Residue replacements in a nanobody against a bacterial DUF2294 protein

The starting design was a nanobody modelled against a bacterial DUF2294 domain-containing protein, with CDR2 lying on a helical face and CDR3 reaching across to a neighbouring loop and strand.

Target: MENSSHFEEEKKTIAHFAGIFLKQEFGFPPKSLKVLMDHDLVVIRVDNFLSPAEIEMGKEKRDTSLIHEMYSNLFNKVKSSLVDRINQITSKKTISSEISINIETRVLIMTFFLFTNLIEKE

Starting nanobody: QVQLQESGGGLVQAGESLRLSCAASGGTISDYAMGWFRQAPGKEREFVASIVGSGGSTYAMDFVKGRFTISRDNSKNTLYLQMNSLKPEDTAVYYCAAERLTDDVYTFPFADYWGQGTQVTVSS

The two are predicted to dock like this:
Amino acid sequence: MENSSHFEEEKKTIAHFAGIFLKQEFGFPPKSLKVLMDHDLVVIRVDNFLSPAEIEMGKEKRDTSLIHEMYSNLFNKVKSSLVDRINQITSKKTISSEISINIETRVLIMTFFLFTNLIEKE
Amino acid sequence: QVQLQESGGGLVQAGESLRLSCAASGGTISDYAMGWFRQAPGKEREFVASIVGSGGSTYAMDFVKGRFTISRDNSKNTLYLQMNSLKPEDTAVYYCAAERLTDDVYTFPFADYWGQGTQVTVSS
């Protein structure tokens, strides 16, 4: 198991820039975000990203798909803006990234898969 | 808890430069995400630039990119903002801010600690 102190500064720095980019794109910040890392993986969890108006809209099932599509577009912009930063911070190359959005739980996950040298993991 | 004090503001002409300083006490600035914000009259406070981590990773907003440079001197526990090619739209109160980097959690508002601000006025 990787010691979390090996990534402590990288996680904090990624969290800082993710917060900046989310505020830029949304105009209001999410409640919180958290970063998890391994040698080839960065995961950013964003909680409570819906505005009060959107929470109310989401209670009406017919509007959920519109909210999902809108946030998918906005979060993909944030994800794209983060790629260069993550590459710089980790000194690795992002080879792919994904998003997962759950409107009911108000959780979004951004996942970045990193290219790493062939080394034995310990 | 860290305390922050800005200095170096003033009145300058468009095209000139200023260097802002932010002296920190009660904490070590390398333990924080350090940043500069500004607030023009009648506008909301806006983020300008930040420097984070022991490696000193920096970011600056596009509206100041190439003109402003954030830096720090850990031996003096001081944050700097070098402001070149100033424009009248850069007129604002500039704030130094610090956010403690703990547990990889980022909660809003962005910064935990703020200075009192220093006025920058750029005349045409």

Numbering is sequential along each chain. The target's His16 sat at the centre, surrounded by the binder's Ala33, Ser50, Val52, Tyr106 and Phe110, while framework residues Phe47 and Met61 rested on target Ile20 and Gln24. All structures and changes in binding here were computed, not measured. Each round was compared with the reference, meaning the best design up to then.

Round 1 tried Tyr106Phe in CDR3, and computed binding stayed about level. The tyrosine had lain against target Ala15, His16 and Leu33, with a backbone hydrogen bond to Leu33. Phenylalanine lost that bond and settled on His16 and Gly19, apparently an even trade. The starting design remained the reference.

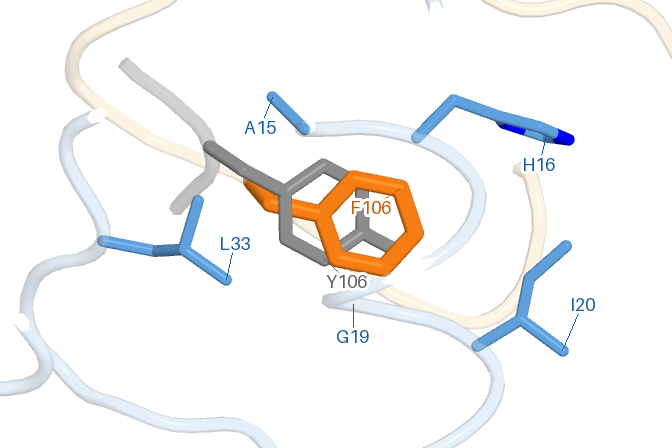
Tyr106Phe, with the old side chain gray, the new one orange, and target Ala15, His16, Gly19 and Leu33 blue. The close-ups each come from a single predicted structure, whose polar contacts are dashed; only those that persist from model to model count as bonds in the text.

In round 2, Ser50Gly/Tyr59His in CDR2 made the modelled interaction weaker. Ser50 had hydrogen-bonded to target His16, and Tyr59 had covered target Phe17, Phe21 and Arg85. The variant could not be placed reliably; either the missing hydroxyl at 50 or the smaller ring at 59 could have been responsible.

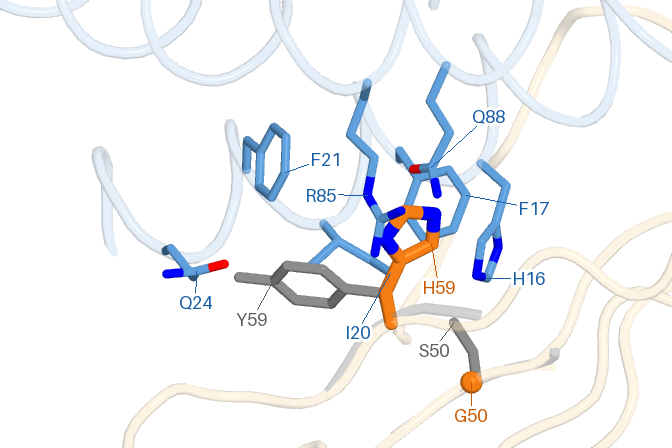
Ser50Gly/Tyr59His laid onto the earlier pose, near target His16, Phe17, Phe21 and Arg85.

Round 3, Ser54Trp/Phe110Trp, was expected to reduce affinity. Ser54 in CDR2 had hydrogen-bonded to target Glu9, and Phe110 in CDR3 had leaned on target His16. No dependable binding mode emerged, so crowding by either tryptophan is only a guess.

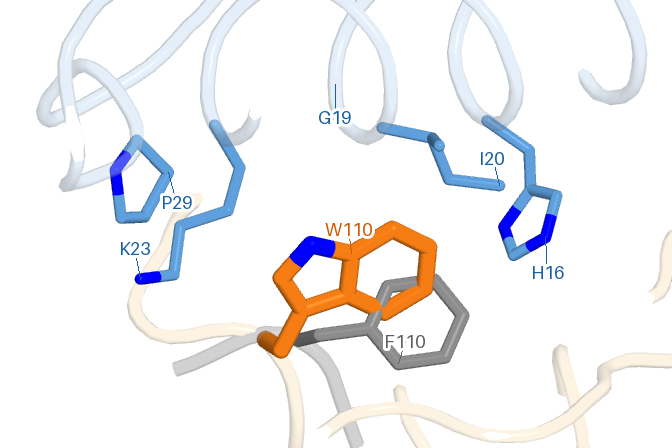
Phe110Trp with target His16, Gly19, Ile20 and Lys23.

With Gly55Arg in round 4, computed binding went up. This CDR2 glycine had only grazed target Glu9, whereas arginine hydrogen-bonded to the backbone of target Ile89. A long side chain tipped with hydrogen-bond donors probably helped by reaching a carbonyl that glycine could not. This became the reference.

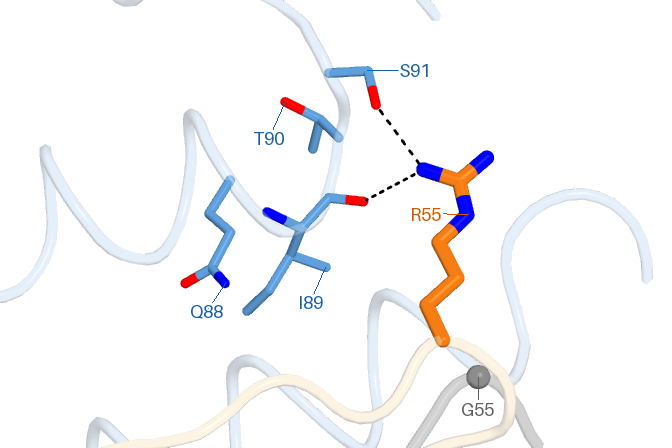
Gly55Arg with target Gln88, Ile89, Thr90 and Ser91.

Round 5 brought Gly53Asp, and the modelled interaction got much weaker. The CDR2 glycine had sat at the edge of contact with target Glu9. The variant's position was uncertain, but aspartate would plausibly repel that glutamate, and the loop may also have needed glycine's flexibility.

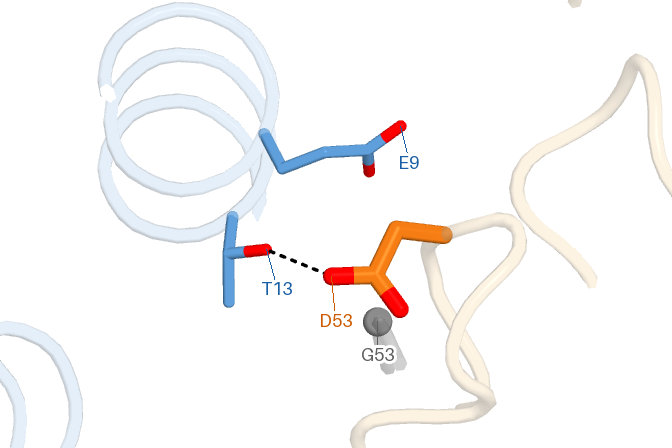
Gly53Asp beside target Glu9 and Thr13.

Thr102Trp, in round 6, was expected to hurt binding. This CDR3 threonine had only brushed target Lys12, and the variant gave no trustworthy structure to examine. Perhaps the loop had no room for so large a ring.

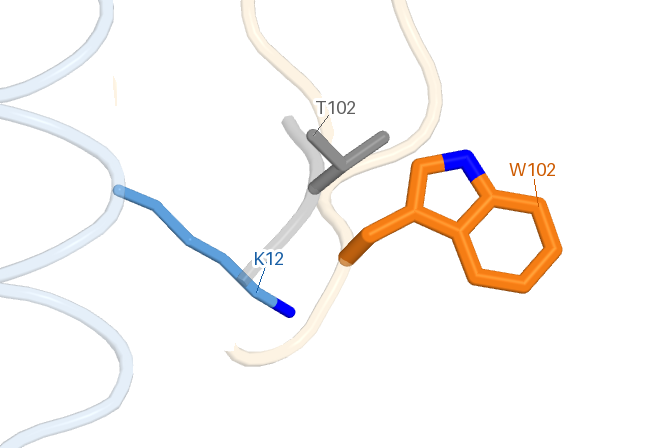
Thr102Trp beside target Lys12.

Round 7 tested Tyr59Arg, and computed binding fell sharply. Tyrosine had packed against target Phe17, Phe21 and Arg85, while the variant found no convincing placement. Arginine likely suited the two phenylalanines poorly and brought a positive charge close to Arg85.

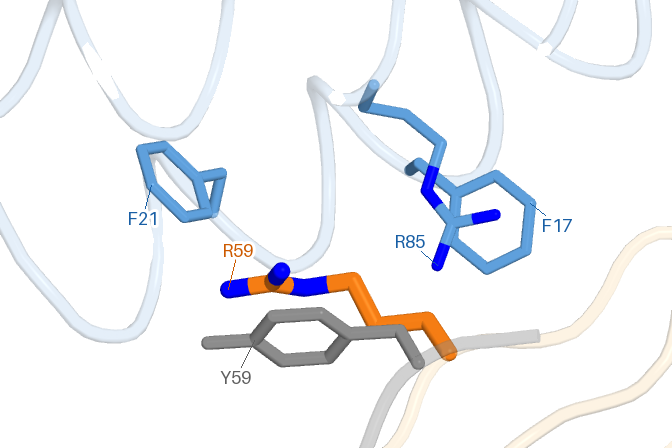
Tyr59Arg with target Phe17, Phe21 and Arg85.

In round 8, Phe108Gly left predicted affinity essentially unchanged. In the reference, this CDR3 ring rested only on target Pro29, which glycine scarcely reached. The binder's Thr107 gained contact with target Lys31, possibly compensating. The replacement was not kept.

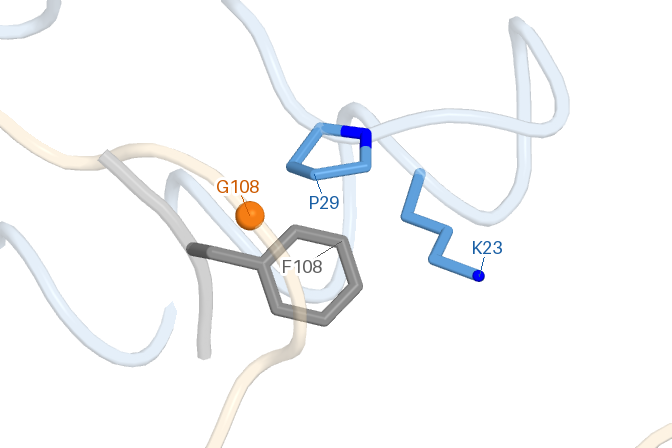
Phe108Gly with target Lys23 and Pro29.

Round 9 combined Thr102Ser/Tyr106Thr, and the modelled interaction got stronger. Ser102 stayed peripheral, skimming target Ala15 as well as Lys12. Tyr106 had packed against target Ala15, His16, Gly19 and Leu33 and bonded to the Leu33 backbone, whereas Thr106 merely brushed Lys31 and Ser32. These thinner contacts do not explain the gain, though CDR3 may have found a better arrangement. Both replacements were carried forward.

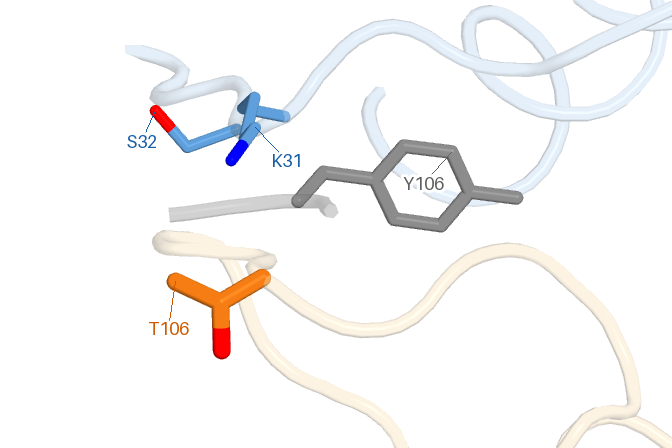
Tyr106Thr near target Lys31 and Ser32, with the old binder laid onto the new pose.

Ser57Tyr, in round 10, was expected to enhance affinity. The CDR2 serine had hardly reached target Thr13, Phe17 and Ile89. Tyrosine packed against those residues and Gln88, and hydrogen-bonded to the Ile89 backbone. Its ring apparently filled a partly hydrophobic space between helices while still offering a polar group. It joined the reference.

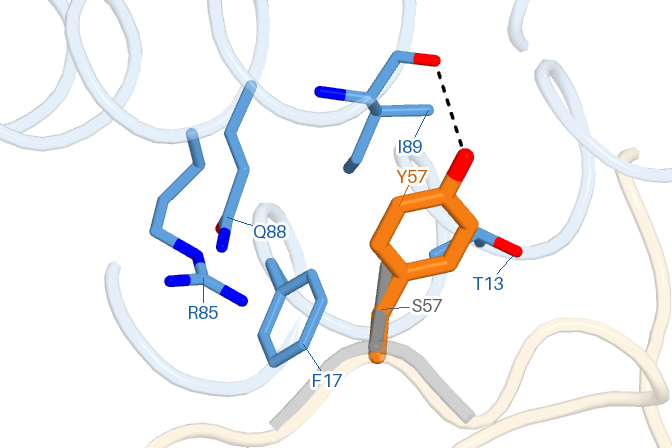
Ser57Tyr among target Thr13, Phe17, Gln88 and Ile89.

Round 11 tried Ser102Pro, and computed binding went down. Proline kept the faint contacts with target Lys12 and Ala15 and edged toward His16, but the binder's Asp103 lost its salt bridge to target Lys11 and its packing on Lys11 and Lys12. Proline's rigid backbone may have pulled its neighbour out of position.

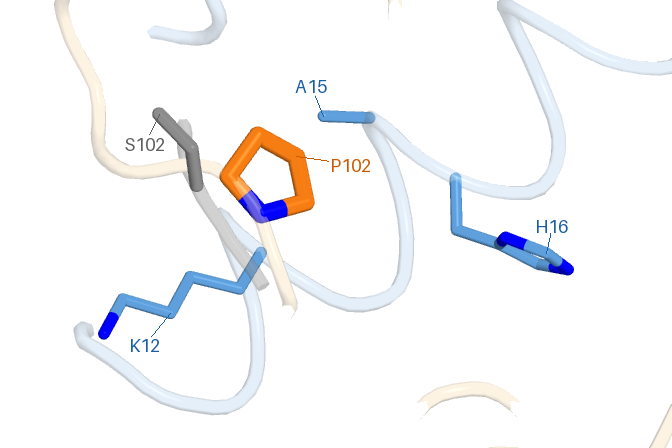
Ser102Pro with target Lys12, Ala15 and His16.

Round 12, Ser54Tyr/Tyr59Phe, made little difference to the modelled interaction. Tyr54 gave up serine's hydrogen bonds to target Glu9 and found no lasting partner. Phe59 stayed on target Phe17 and Phe21 and added Arg85. That fits the ring being what mattered at 59, although the two replacements could have offset each other. Neither was kept.

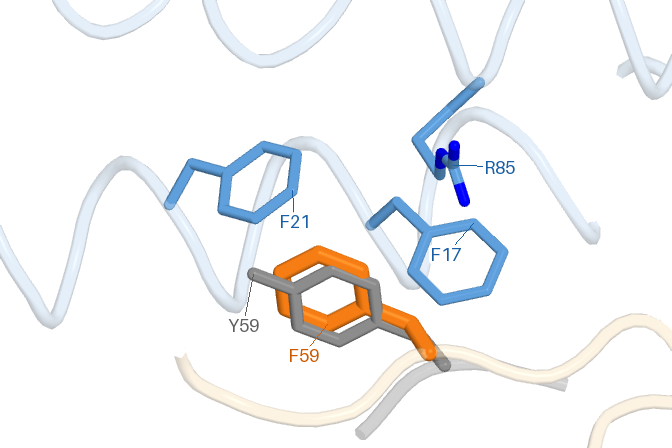
Tyr59Phe with target Phe17, Phe21 and Arg85.

In round 13, Tyr57Leu/Phe108Tyr was expected to reduce affinity. Leu57 kept only the packing on target Ile89, whose backbone now bonded to the binder's Arg55 instead. Phe108 had by then spread over target Gly19, Pro29, Pro30, Ser32 and Leu33, but Tyr108 held only Pro29. The binder's Glu99 also lost its hydrogen bond to target His16. Packing shrank at both sites, so neither can be blamed alone.

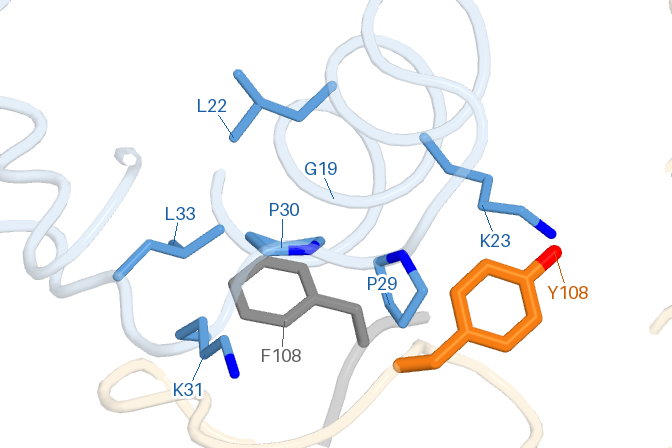
Phe108Tyr with target Gly19, Pro29, Pro30 and Leu33.

Round 14 introduced Glu99Arg/Val105Thr/Thr106Tyr, all in CDR3, and computed binding dropped. Arg99 did not keep glutamate's bond to target His16. Val105 had packed on target Leu33 and paired with its backbone, but Thr105 hardly met it. The restored Tyr106 took over that pairing and returned to Ala15, His16 and Gly19. Likewise, the salt bridge to target Lys11 passed from the binder's Asp103 to Asp104, which also paired with the backbone of target Val35. The loop seemed to have slipped by one residue toward its starting alignment, suggesting that round 9 had worked through the opposite shift.

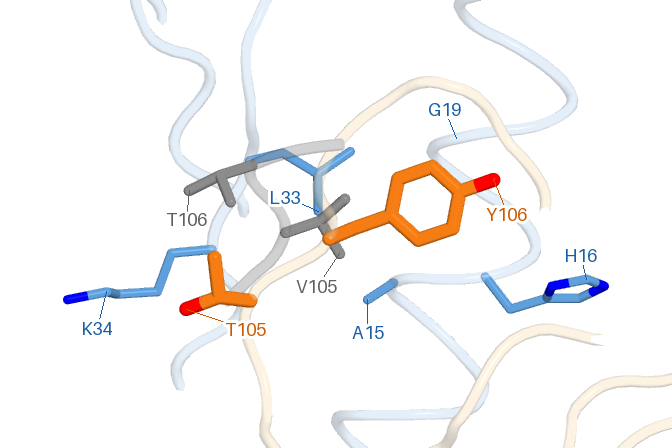
Val105Thr/Thr106Tyr near target Ala15, His16, Leu33 and Lys34, with the old binder laid onto the new pose.

With Leu101Asp in round 15, the modelled interaction became far weaker. Both side chains lay against target Lys12, but the CDR3 aspartate formed no salt bridge. Elsewhere, binder Val52 came off target Thr13, and Tyr57 and Glu99 lost their hydrogen bonds to target Ile89 and His16. Leucine probably suited the hydrocarbon stretch of the lysine, where a partly buried charge could unsettle the wider interface.

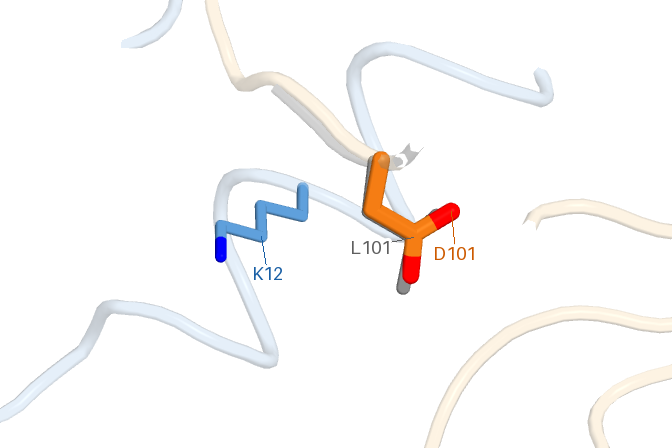
Leu101Asp beside target Lys12.

Round 16 combined Val52Ile/Glu99Arg/Asp104Gln, which was expected to help binding. Each new residue kept its predecessor's target partners: Thr13, His16 and Phe17 for Ile52, a hydrogen bond to His16 for Arg99, and Lys34 for Gln104. Binder Asp103 gained a salt bridge to target Lys34 while leaving Lys12, Val105 gained target Ala15, and Tyr57 lost its bond to target Ile89. Isoleucine may have filled its site better, and removing the charge at 104 may have freed Lys34 for Asp103, but no replacement was isolated. Glu99Arg had also been part of round 14, so its own effect remained unclear. All three were kept.

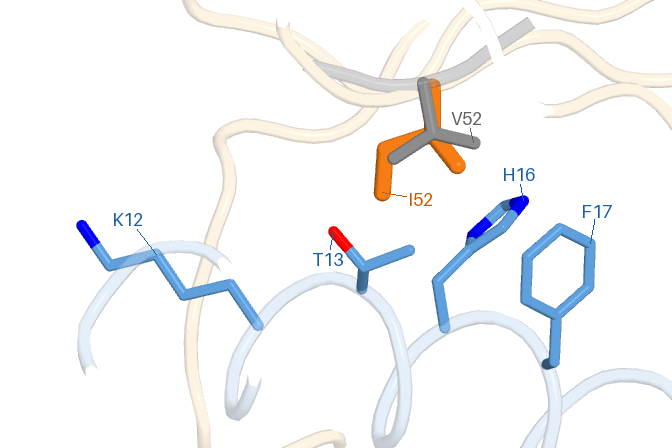
Val52Ile with target Lys12, Thr13, His16 and Phe17.

The best design overall carried Val52Ile/Gly55Arg/Ser57Tyr/Glu99Arg/Thr102Ser/Asp104Gln/Tyr106Thr. Its computed binding was far better than the starting design's, although its interface was predicted with only moderate confidence.

Final nanobody: QVQLQESGGGLVQAGESLRLSCAASGGTISDYAMGWFRQAPGKEREFVASIIGSRGYTYAMDFVKGRFTISRDNSKNTLYLQMNSLKPEDTAVYYCAARRLSDQVTTFPFADYWGQGTQVTVSS

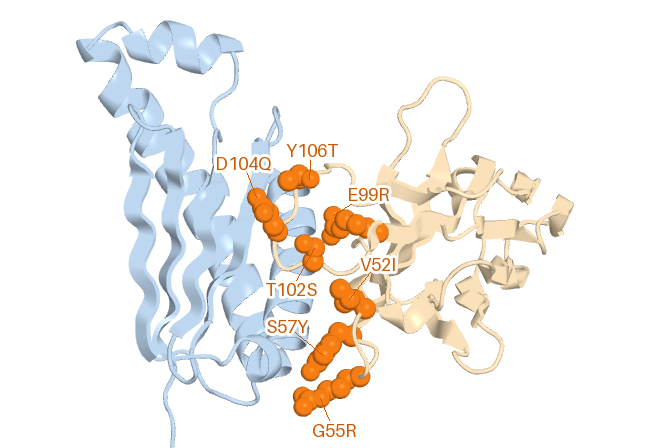
The final complex, with the target pale blue, the binder pale orange, and side chains that differ from the start as orange spheres.

On this target's helical face, the predictions favor aromatic rings at binder positions 57 and 59, covering the patch around target Phe17, Phe21 and Ile89. They favor aliphatic side chains at 52 and 101, arginine over glycine at 55, and a target His16 enclosed by Ala33, Ile52 and Phe110, with hydrogen bonds from 50 and 99. Along the strand, the preferred CDR3 had small polar residues at 102 and 106, backbone pairing from Asp103 and Val105 to target Val35 and Leu33, and Asp103 bridging target Lys11 and Lys34. The predictions argue most strongly against aspartate at 53 or 101 and arginine at 59, and also against tryptophan or proline at 102.